# Binder variants against a polymerase beta nucleotidyltransferase domain-containing protein

Target sequence: MPDISQVFETSIRKVKAAVLQTFEDDDVKIVLFGSRARGNAHCTSDIDIGILPQDSCDRKKITALRADLEEMNIPYTVDLVDLSTVSGDFRQKVLDEGEVWKDSISCK

Starting binder: SNKEFVKRVFELVEREGKYLSDEELKKKIMELAKEFRELVREIAVVRKKNQIFIIIIMKDFILLLAYRTKKKKFLLEKLQ

Here is the predicted structure of the unmutated complex.
Amino acid sequence: MPDISQVFETSIRKVKAAVLQTFEDDDVKIVLFGSRARGNAHCTSDIDIGILPQDSCDRKKITALRADLEEMNIPYTVDLVDLSTVSGDFRQKVLDEGEVWKDSISCK
Amino acid sequence: SNKEFVKRVFELVEREGKYLSDEELKKKIMELAKEFRELVREIAVVRKKNQIFIIIIMKDFILLLAYRTKKKKFLLEKLQ
């Protein structure tokens, strides 16, 4: 029996596919974090995604991905966070709490 | 048919969507559903800065309707 959770599951599957495809050939760690990762999300809660590049930030890919996600037909806001630009404390919290979608080849 | 029902929902959203509350909009969509004999279980309205989404949960599928307010474009997706 269809319900609202199917909209989220379809949406998150599309988001994950797009994110993983964008960074397919990159050495980055990607995590889902925030209320969606903690399991206490409201039905309209944002989808928070952290990206931690191994090298210097590939800002062009992140910017292009944000644009692609904005055009995606999903009723959720996706917040894409470059974890190389945040405080060390926040980065560690995200990495500790997050659901790993892609792990780095060269763990840093 | 689902096509004519969807067309009327898009027209409603385009003309009145930004002026109606979520509950008023849901009520009008339910009235359309009755007119077209569509069995609607639940309606959700999600408003973003440049988009209005209408999620219509039917007996066996979900209609995800999006109206892109700046581009004045409609998108429809049917979810299993």
């Amino acid at each position: 029996m269809p319900d609202i959770s199917q909209v989220f599951e379809t949406s998150i599957r599309k988001v994950k596919a797009a994110v993983l495809q964008t960074f397919e050939d990159d050495d980055v760690k990607i995590v889902l974090f925030g209320s969606r990762a903690r399991g206490n999300a409201h039905c309209t809660s944002d989808i928070d995604i952290g990206i931690l590049p191994q090298d210097s930030c590939d800002r062009k890919k992140i910017t292009a991905l944000r644009a692609d996600l904005e055009e995606m037909n999903i009723p959720y806001t996706v917040d894409l966070v470059d974890l190389s630009t945040v405080s060390g404390d926040f980065r560690q919290k995200v990495l500790d709490e997050g659901e790993v979608w892609k792990d780095s080849i060269s763990c840093k | 048919s689902n096509k004519e029902f969807v067309k009327r929902v898009f027209e409603l959203v385009e003309r009145e969507g930004k002026y109606l509350s979520d509950e008023e909009l849901k009520k009008k969509i339910m009235e359309l559903a009755k007119e077209f004999r569509e069995l609607v279980r639940e309606i959700a309205v999600v408003r973003k800065k440049n988009q209005i989404f209408i999620i219509i949960i039917m007996k066996d599928f979900i209609l995800l309707l999006a109206y892109r307010t700046k581009k004045k474009k409609f998108l429809l997706e049917k979810l299993q």

All structures and binding outcomes here were predicted, not measured.

## 1. Lys48Phe

Lys48, on the binder's first strand, hydrogen-bonded to the backbone of target Tyr76. With Lys48Phe, predicted binding went down, and the starting design remained the incumbent. The candidate had no reliable pose, perhaps because phenylalanine's side chain cannot donate a hydrogen bond.

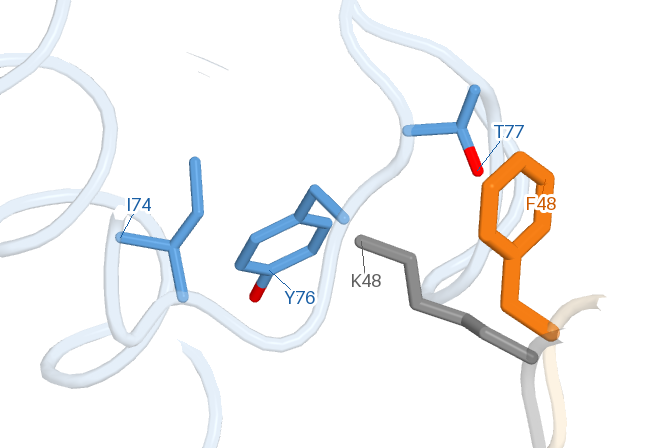
Lys48Phe laid onto the earlier pose near target Ile74, Tyr76 and Thr77, with the old side chain gray, the new one orange and target residues blue. Each close-up shows one of several predicted models, with close polar atoms joined by dashes; the text counts only contacts that most of the models share.

## 2. Arg68Val

The change Arg68Val replaced a third-strand residue that lay against target Glu71, forming a salt bridge and a backbone hydrogen bond. The modelled hold on the target was looser. No dependable placement emerged; a nonpolar side chain may have suited this polar patch poorly.

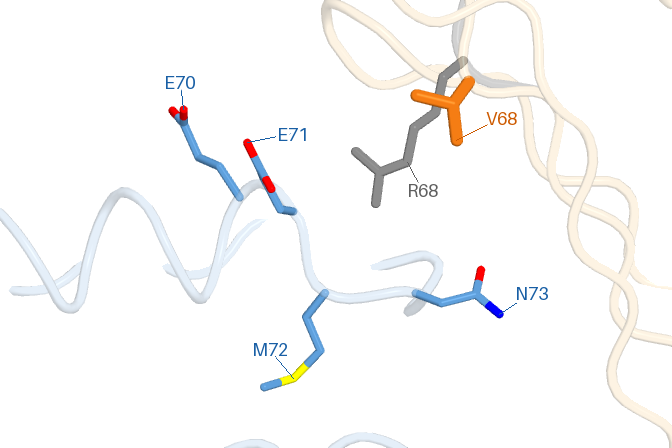
Arg68Val beside target Glu70, Glu71, Met72 and Asn73.

## 3. Lys48Tyr and Leu64Ser

Binder Lys48 bonded to the target's Tyr76 backbone, while Leu64, on the third strand, rested on target Asn73 and Pro75. Per the model, Lys48Tyr with Leu64Ser probably lowered affinity. The binding mode became uncertain, and neither change could be blamed alone.

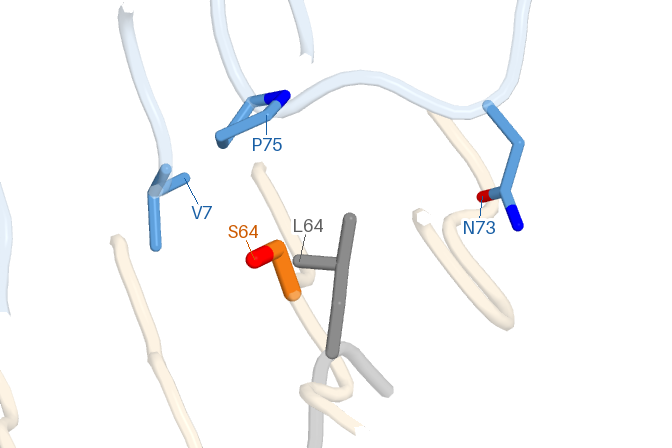
Leu64Ser near target Val7, Asn73 and Pro75.

## 4. Leu64Ala

Leu64Ala shortened the same leucine over target Asn73 and Pro75. Engagement was predicted to be impaired. The candidate could not be placed with confidence, suggesting that this position needed more nonpolar bulk than a methyl group.

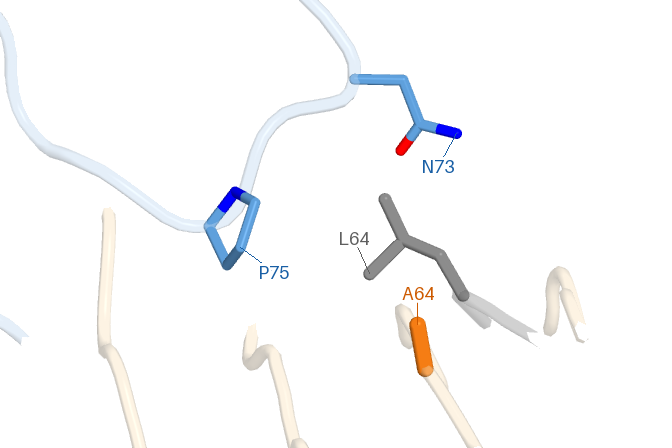
Leu64Ala near target Asn73 and Pro75.

## 5. Ala44Tyr

Ala44, on the binder's first strand, only grazed target Ile4. Modelling Ala44Tyr suggested better binding, and this candidate became the incumbent. The tyrosine packed against target Ile4 and Cys43, probably covering surface that alanine could not reach. Binder Arg68 lost its packing against target Glu71.

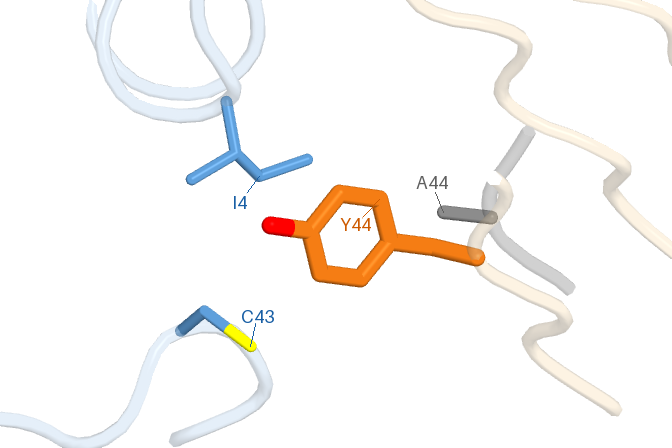
Ala44Tyr with target Ile4 and Cys43.

## 6. Tyr44Ile

The incumbent's Tyr44 spanned target Ile4 and Cys43. With Tyr44Ile, computed binding went down. Isoleucine kept only Ile4, so hydrophobicity without the ring's reach seemed insufficient, even with a new hydrogen bond from binder Gln51 to target Asn73.

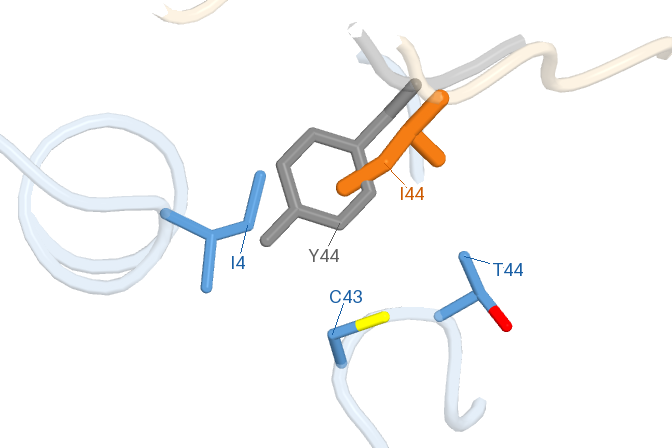
Tyr44Ile with target Ile4, Cys43 and Thr44.

## 7. Arg41Tyr and Phe61Tyr

The changes were Arg41Tyr, on the first strand, and Phe61Tyr, in a loop. The arginine lay against target Met1 and hydrogen-bonded to the backbone of Pro2, which the phenylalanine merely brushed. The predicted hold was looser. Tyr41 kept Met1 but lost the hydrogen bond, while Tyr61 stayed marginal. The missing bond was a plausible cause, though neither change was tested alone.

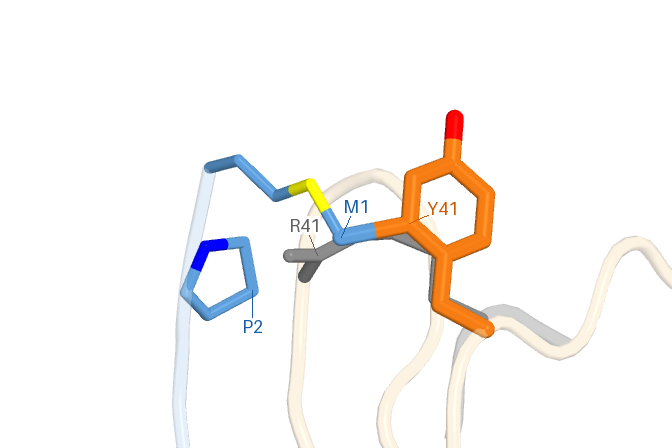
Arg41Tyr beside target Met1 and Pro2.

## 8. Tyr44Ser

Tyr44Ser removed the ring that covered target Ile4 and Cys43. Per the model, it probably lowered affinity. Serine scarcely reached Ile4, and although binder Gln51 gained a hydrogen bond to target Asn73, a small hydroxyl side chain apparently could not replace the aromatic surface.

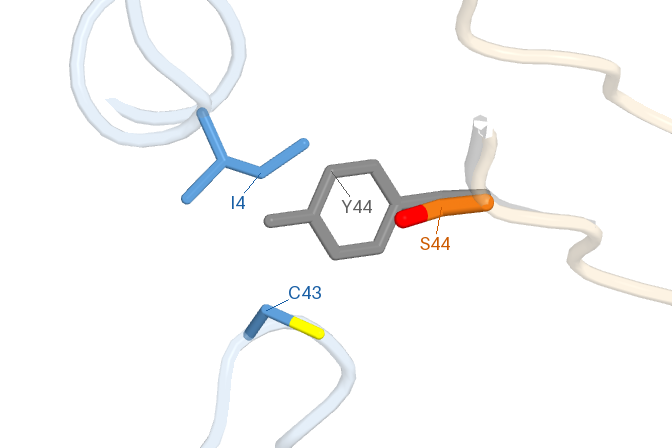
Tyr44Ser with target Ile4 and Cys43.

## 9. Asp60Asn and Ile62Ala

In the binder, loop residue Asp60 grazed target Pro2, and third-strand Ile62 packed against Pro2 and Val7. With Asp60Asn and Ile62Ala, engagement was expected to be impaired. Both new residues only skimmed Pro2, while the backbone of binder Gln80 gained a hydrogen bond to target Gln6. Lost isoleucine packing seemed the likelier cause, but the pairing left that open.

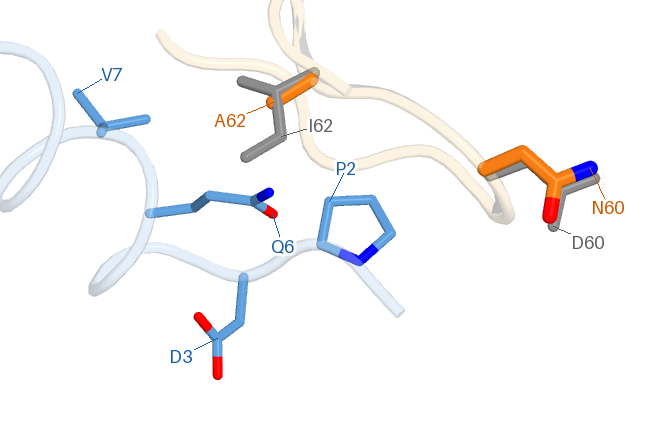
Ile62Ala and Asp60Asn near target Pro2, Asp3, Gln6 and Val7.

## 10. Arg68Asn

The incumbent's Arg68 formed a salt bridge with target Glu71 and hydrogen bonds to the Glu71 backbone and Asn73. Modelling Arg68Asn suggested far better binding, making this the incumbent. Asparagine hardly met Glu71, so the contacts did not explain the gain. Taken with valine's result in the starting design, it suggested a preference for a compact polar residue.

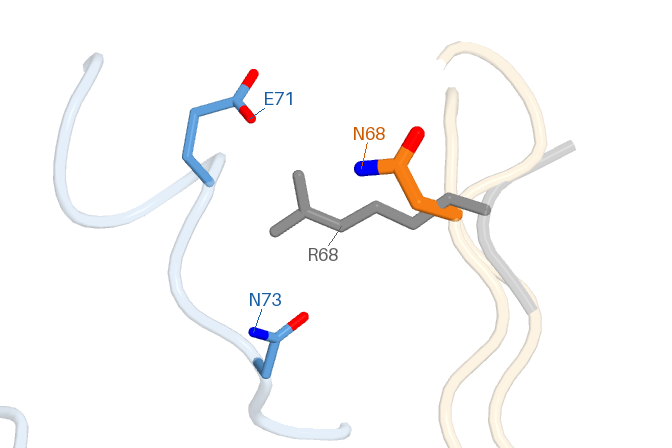
Arg68Asn beside target Glu71 and Asn73.

## 11. Tyr44Gln and Ile62Val

Binder Tyr44 covered target Ile4 and Cys43, and binder Ile62 now met target Pro2, Asp3, Gln6 and Val7. With Tyr44Gln and Ile62Val, predicted binding went down. Glutamine found no lasting partner and valine kept only Pro2, though binder Ile57 picked up target Ile4. Thinner packing at either site could have been responsible.

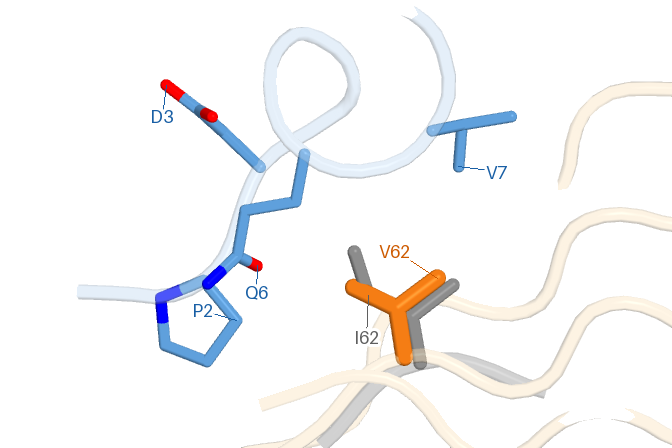
Ile62Val near target Pro2, Asp3, Gln6 and Val7.

## 12. Tyr44Arg

The change Tyr44Arg put a flexible, charged side chain where the ring met target Ile4 and Cys43. The computed hold was looser. Arginine lay against target Thr44, hydrogen-bonded to its backbone and formed a salt bridge with target Asp46. Binder Arg41 and Ile62 lost their packing against target Met1 and Gln6, respectively. The new polar bonds, which compete with water, probably did not repay the lost packing.

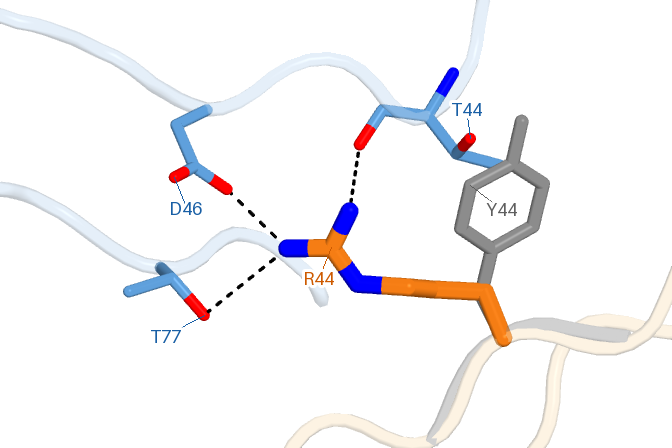
Tyr44Arg near target Thr44, Asp46 and Thr77, with the old binder laid onto the new pose.

## 13. Leu64Ile and Leu75Phe

The incumbent's Leu64 touched target Pro75, and its fourth-strand Leu75 touched target Asn73. Per the model, Leu64Ile with Leu75Phe probably boosted affinity, and both were carried into the incumbent. Ile64 packed against target Val7 instead, while Phe75 stayed on Asn73. Different branching or a broader ring may have improved the fit, but their contributions could not be separated.

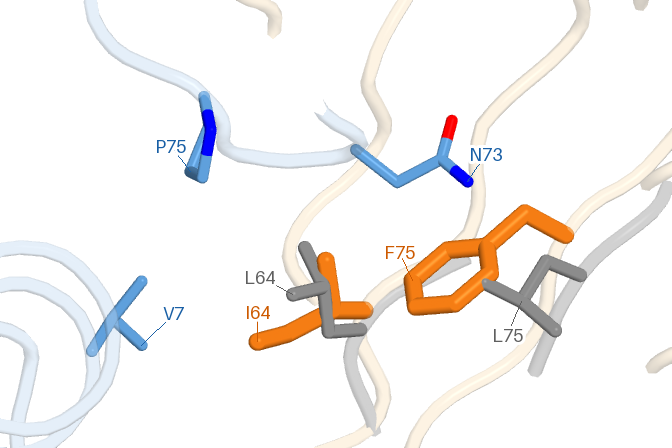
Leu75Phe and Leu64Ile with target Val7, Asn73 and Pro75.

## 14. Glu77Lys

Glu77, on the binder's fourth strand, formed a salt bridge with target Lys14. When the binder took on Glu77Lys, its predicted engagement was impaired. The new lysine made no stable target contact, consistent with like charges replacing an attractive pair.

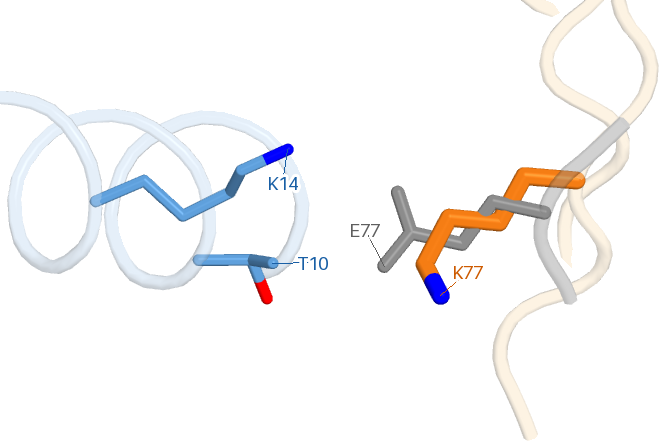
Glu77Lys near target Thr10 and Lys14.

## 15. Phe53Tyr and Leu79Val

The binder's second-strand Phe53 lay across target Asn73, Ile74 and Pro75, and its fourth-strand Leu79 met target Val7 and Thr10. Modelling Phe53Tyr with Leu79Val suggested far poorer binding. Tyr53 kept the ring's contacts and added a hydrogen bond to the Ile74 backbone. Val79 only brushed target Gln6 and Thr10, and binder Ile62 lost Gln6. Valine's shorter reach was a plausible cause, though a cost from burying the hydroxyl could not be excluded.

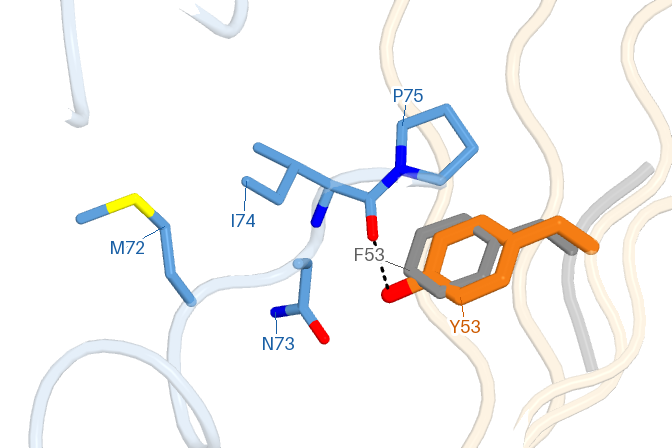
Phe53Tyr with target Met72, Asn73, Ile74 and Pro75.

## 16. Glu77Gly

The change Glu77Gly removed the side chain paired with target Lys14. The modelled hold was far looser. Glycine had no persistent target contact, and binder Ile62 came away from target Gln6. Beyond losing the salt bridge, flexible glycine may have unsettled the strand, which would explain a larger penalty than lysine's.

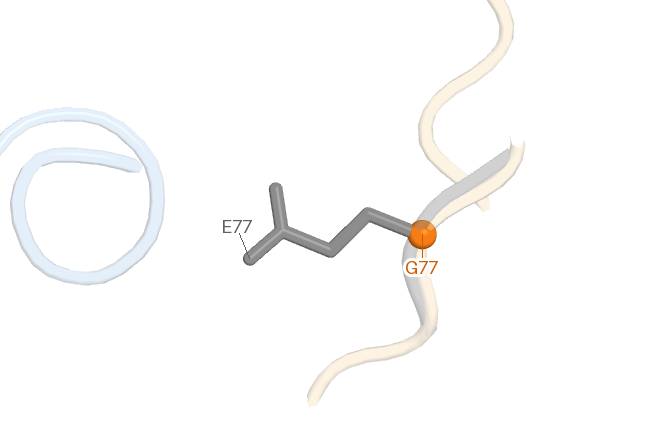
Glu77Gly, with the old binder laid onto the new pose and no target residue near enough to draw.

## 17. Gln51Leu

Gln51, on the binder's second strand, hydrogen-bonded to target Asn73. With Gln51Leu, predicted binding went down sharply. Leucine settled against target Pro75 and Tyr76, and the binder adopted a different pose. The amide may have helped set an orientation that a nonpolar side chain could not maintain.

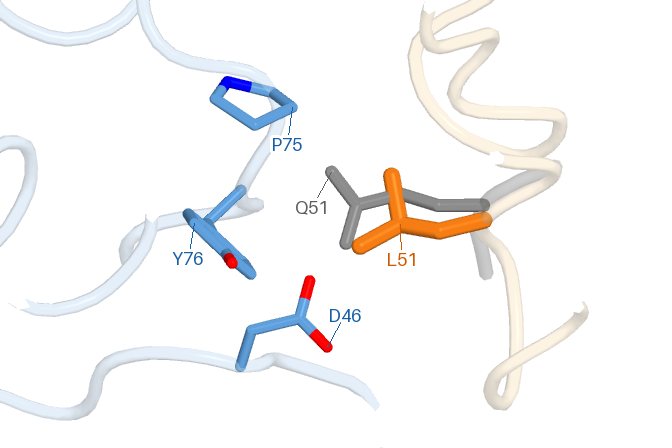
Gln51Leu near target Asp46, Pro75 and Tyr76, with the old binder laid onto the new pose.

## The final design

Candidate 13 was the best overall, carrying Ala44Tyr, Leu64Ile, Arg68Asn and Leu75Phe. It was predicted to bind far better than the start, with a confidently modelled interface.

Final binder: SNKEFVKRVFELVEREGKYLSDEELKKKIMELAKEFRELVREIYVVRKKNQIFIIIIMKDFILILAYNTKKKKFFLEKLQ

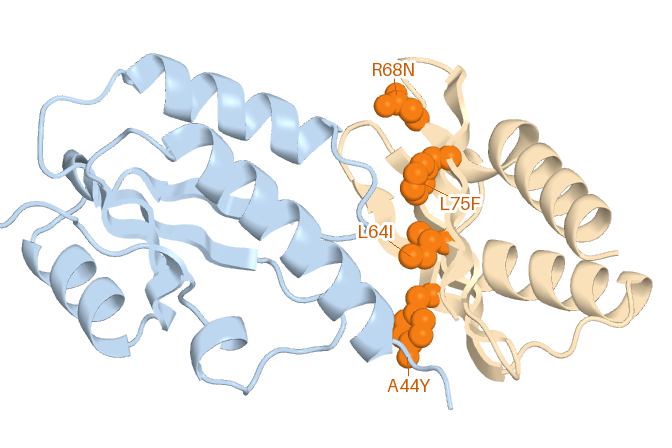
The final complex, with the target pale blue, the binder pale orange and side chains that differ from the start as orange spheres.

## What the target wanted from a binder

The predictions favored strands presenting substantial nonpolar side chains to the target's N-terminal segment and its Asn73 to Tyr76 loop. Binder position 44 did best with tyrosine, which reached both target Ile4 and Cys43. Binder Ile55, Ile62, Ile64 and Leu79 gathered around target Val7, while binder Val46, Phe53 and Phe75 covered the loop. Of these, Val46 and Ile55 were never varied, and positions 53, 62, 75 and 79 changed only in pairs.

Around that packing, the favored binder kept hydrogen-bonding side chains: Arg41 and Lys48 toward the target backbone, and Gln51 toward target Asn73. It also kept acidic Glu77 opposite target Lys14. At binder position 68, compact, polar asparagine was preferred despite making little contact.

The predictions argued against trimming the packing residues, making binder positions 48, 51 or 68 nonpolar, and removing or reversing the charge at 77. New hydrogen bonds or salt bridges did not rescue candidates that gave up the tyrosine at 44 or shortened the side chains at 62 or 79.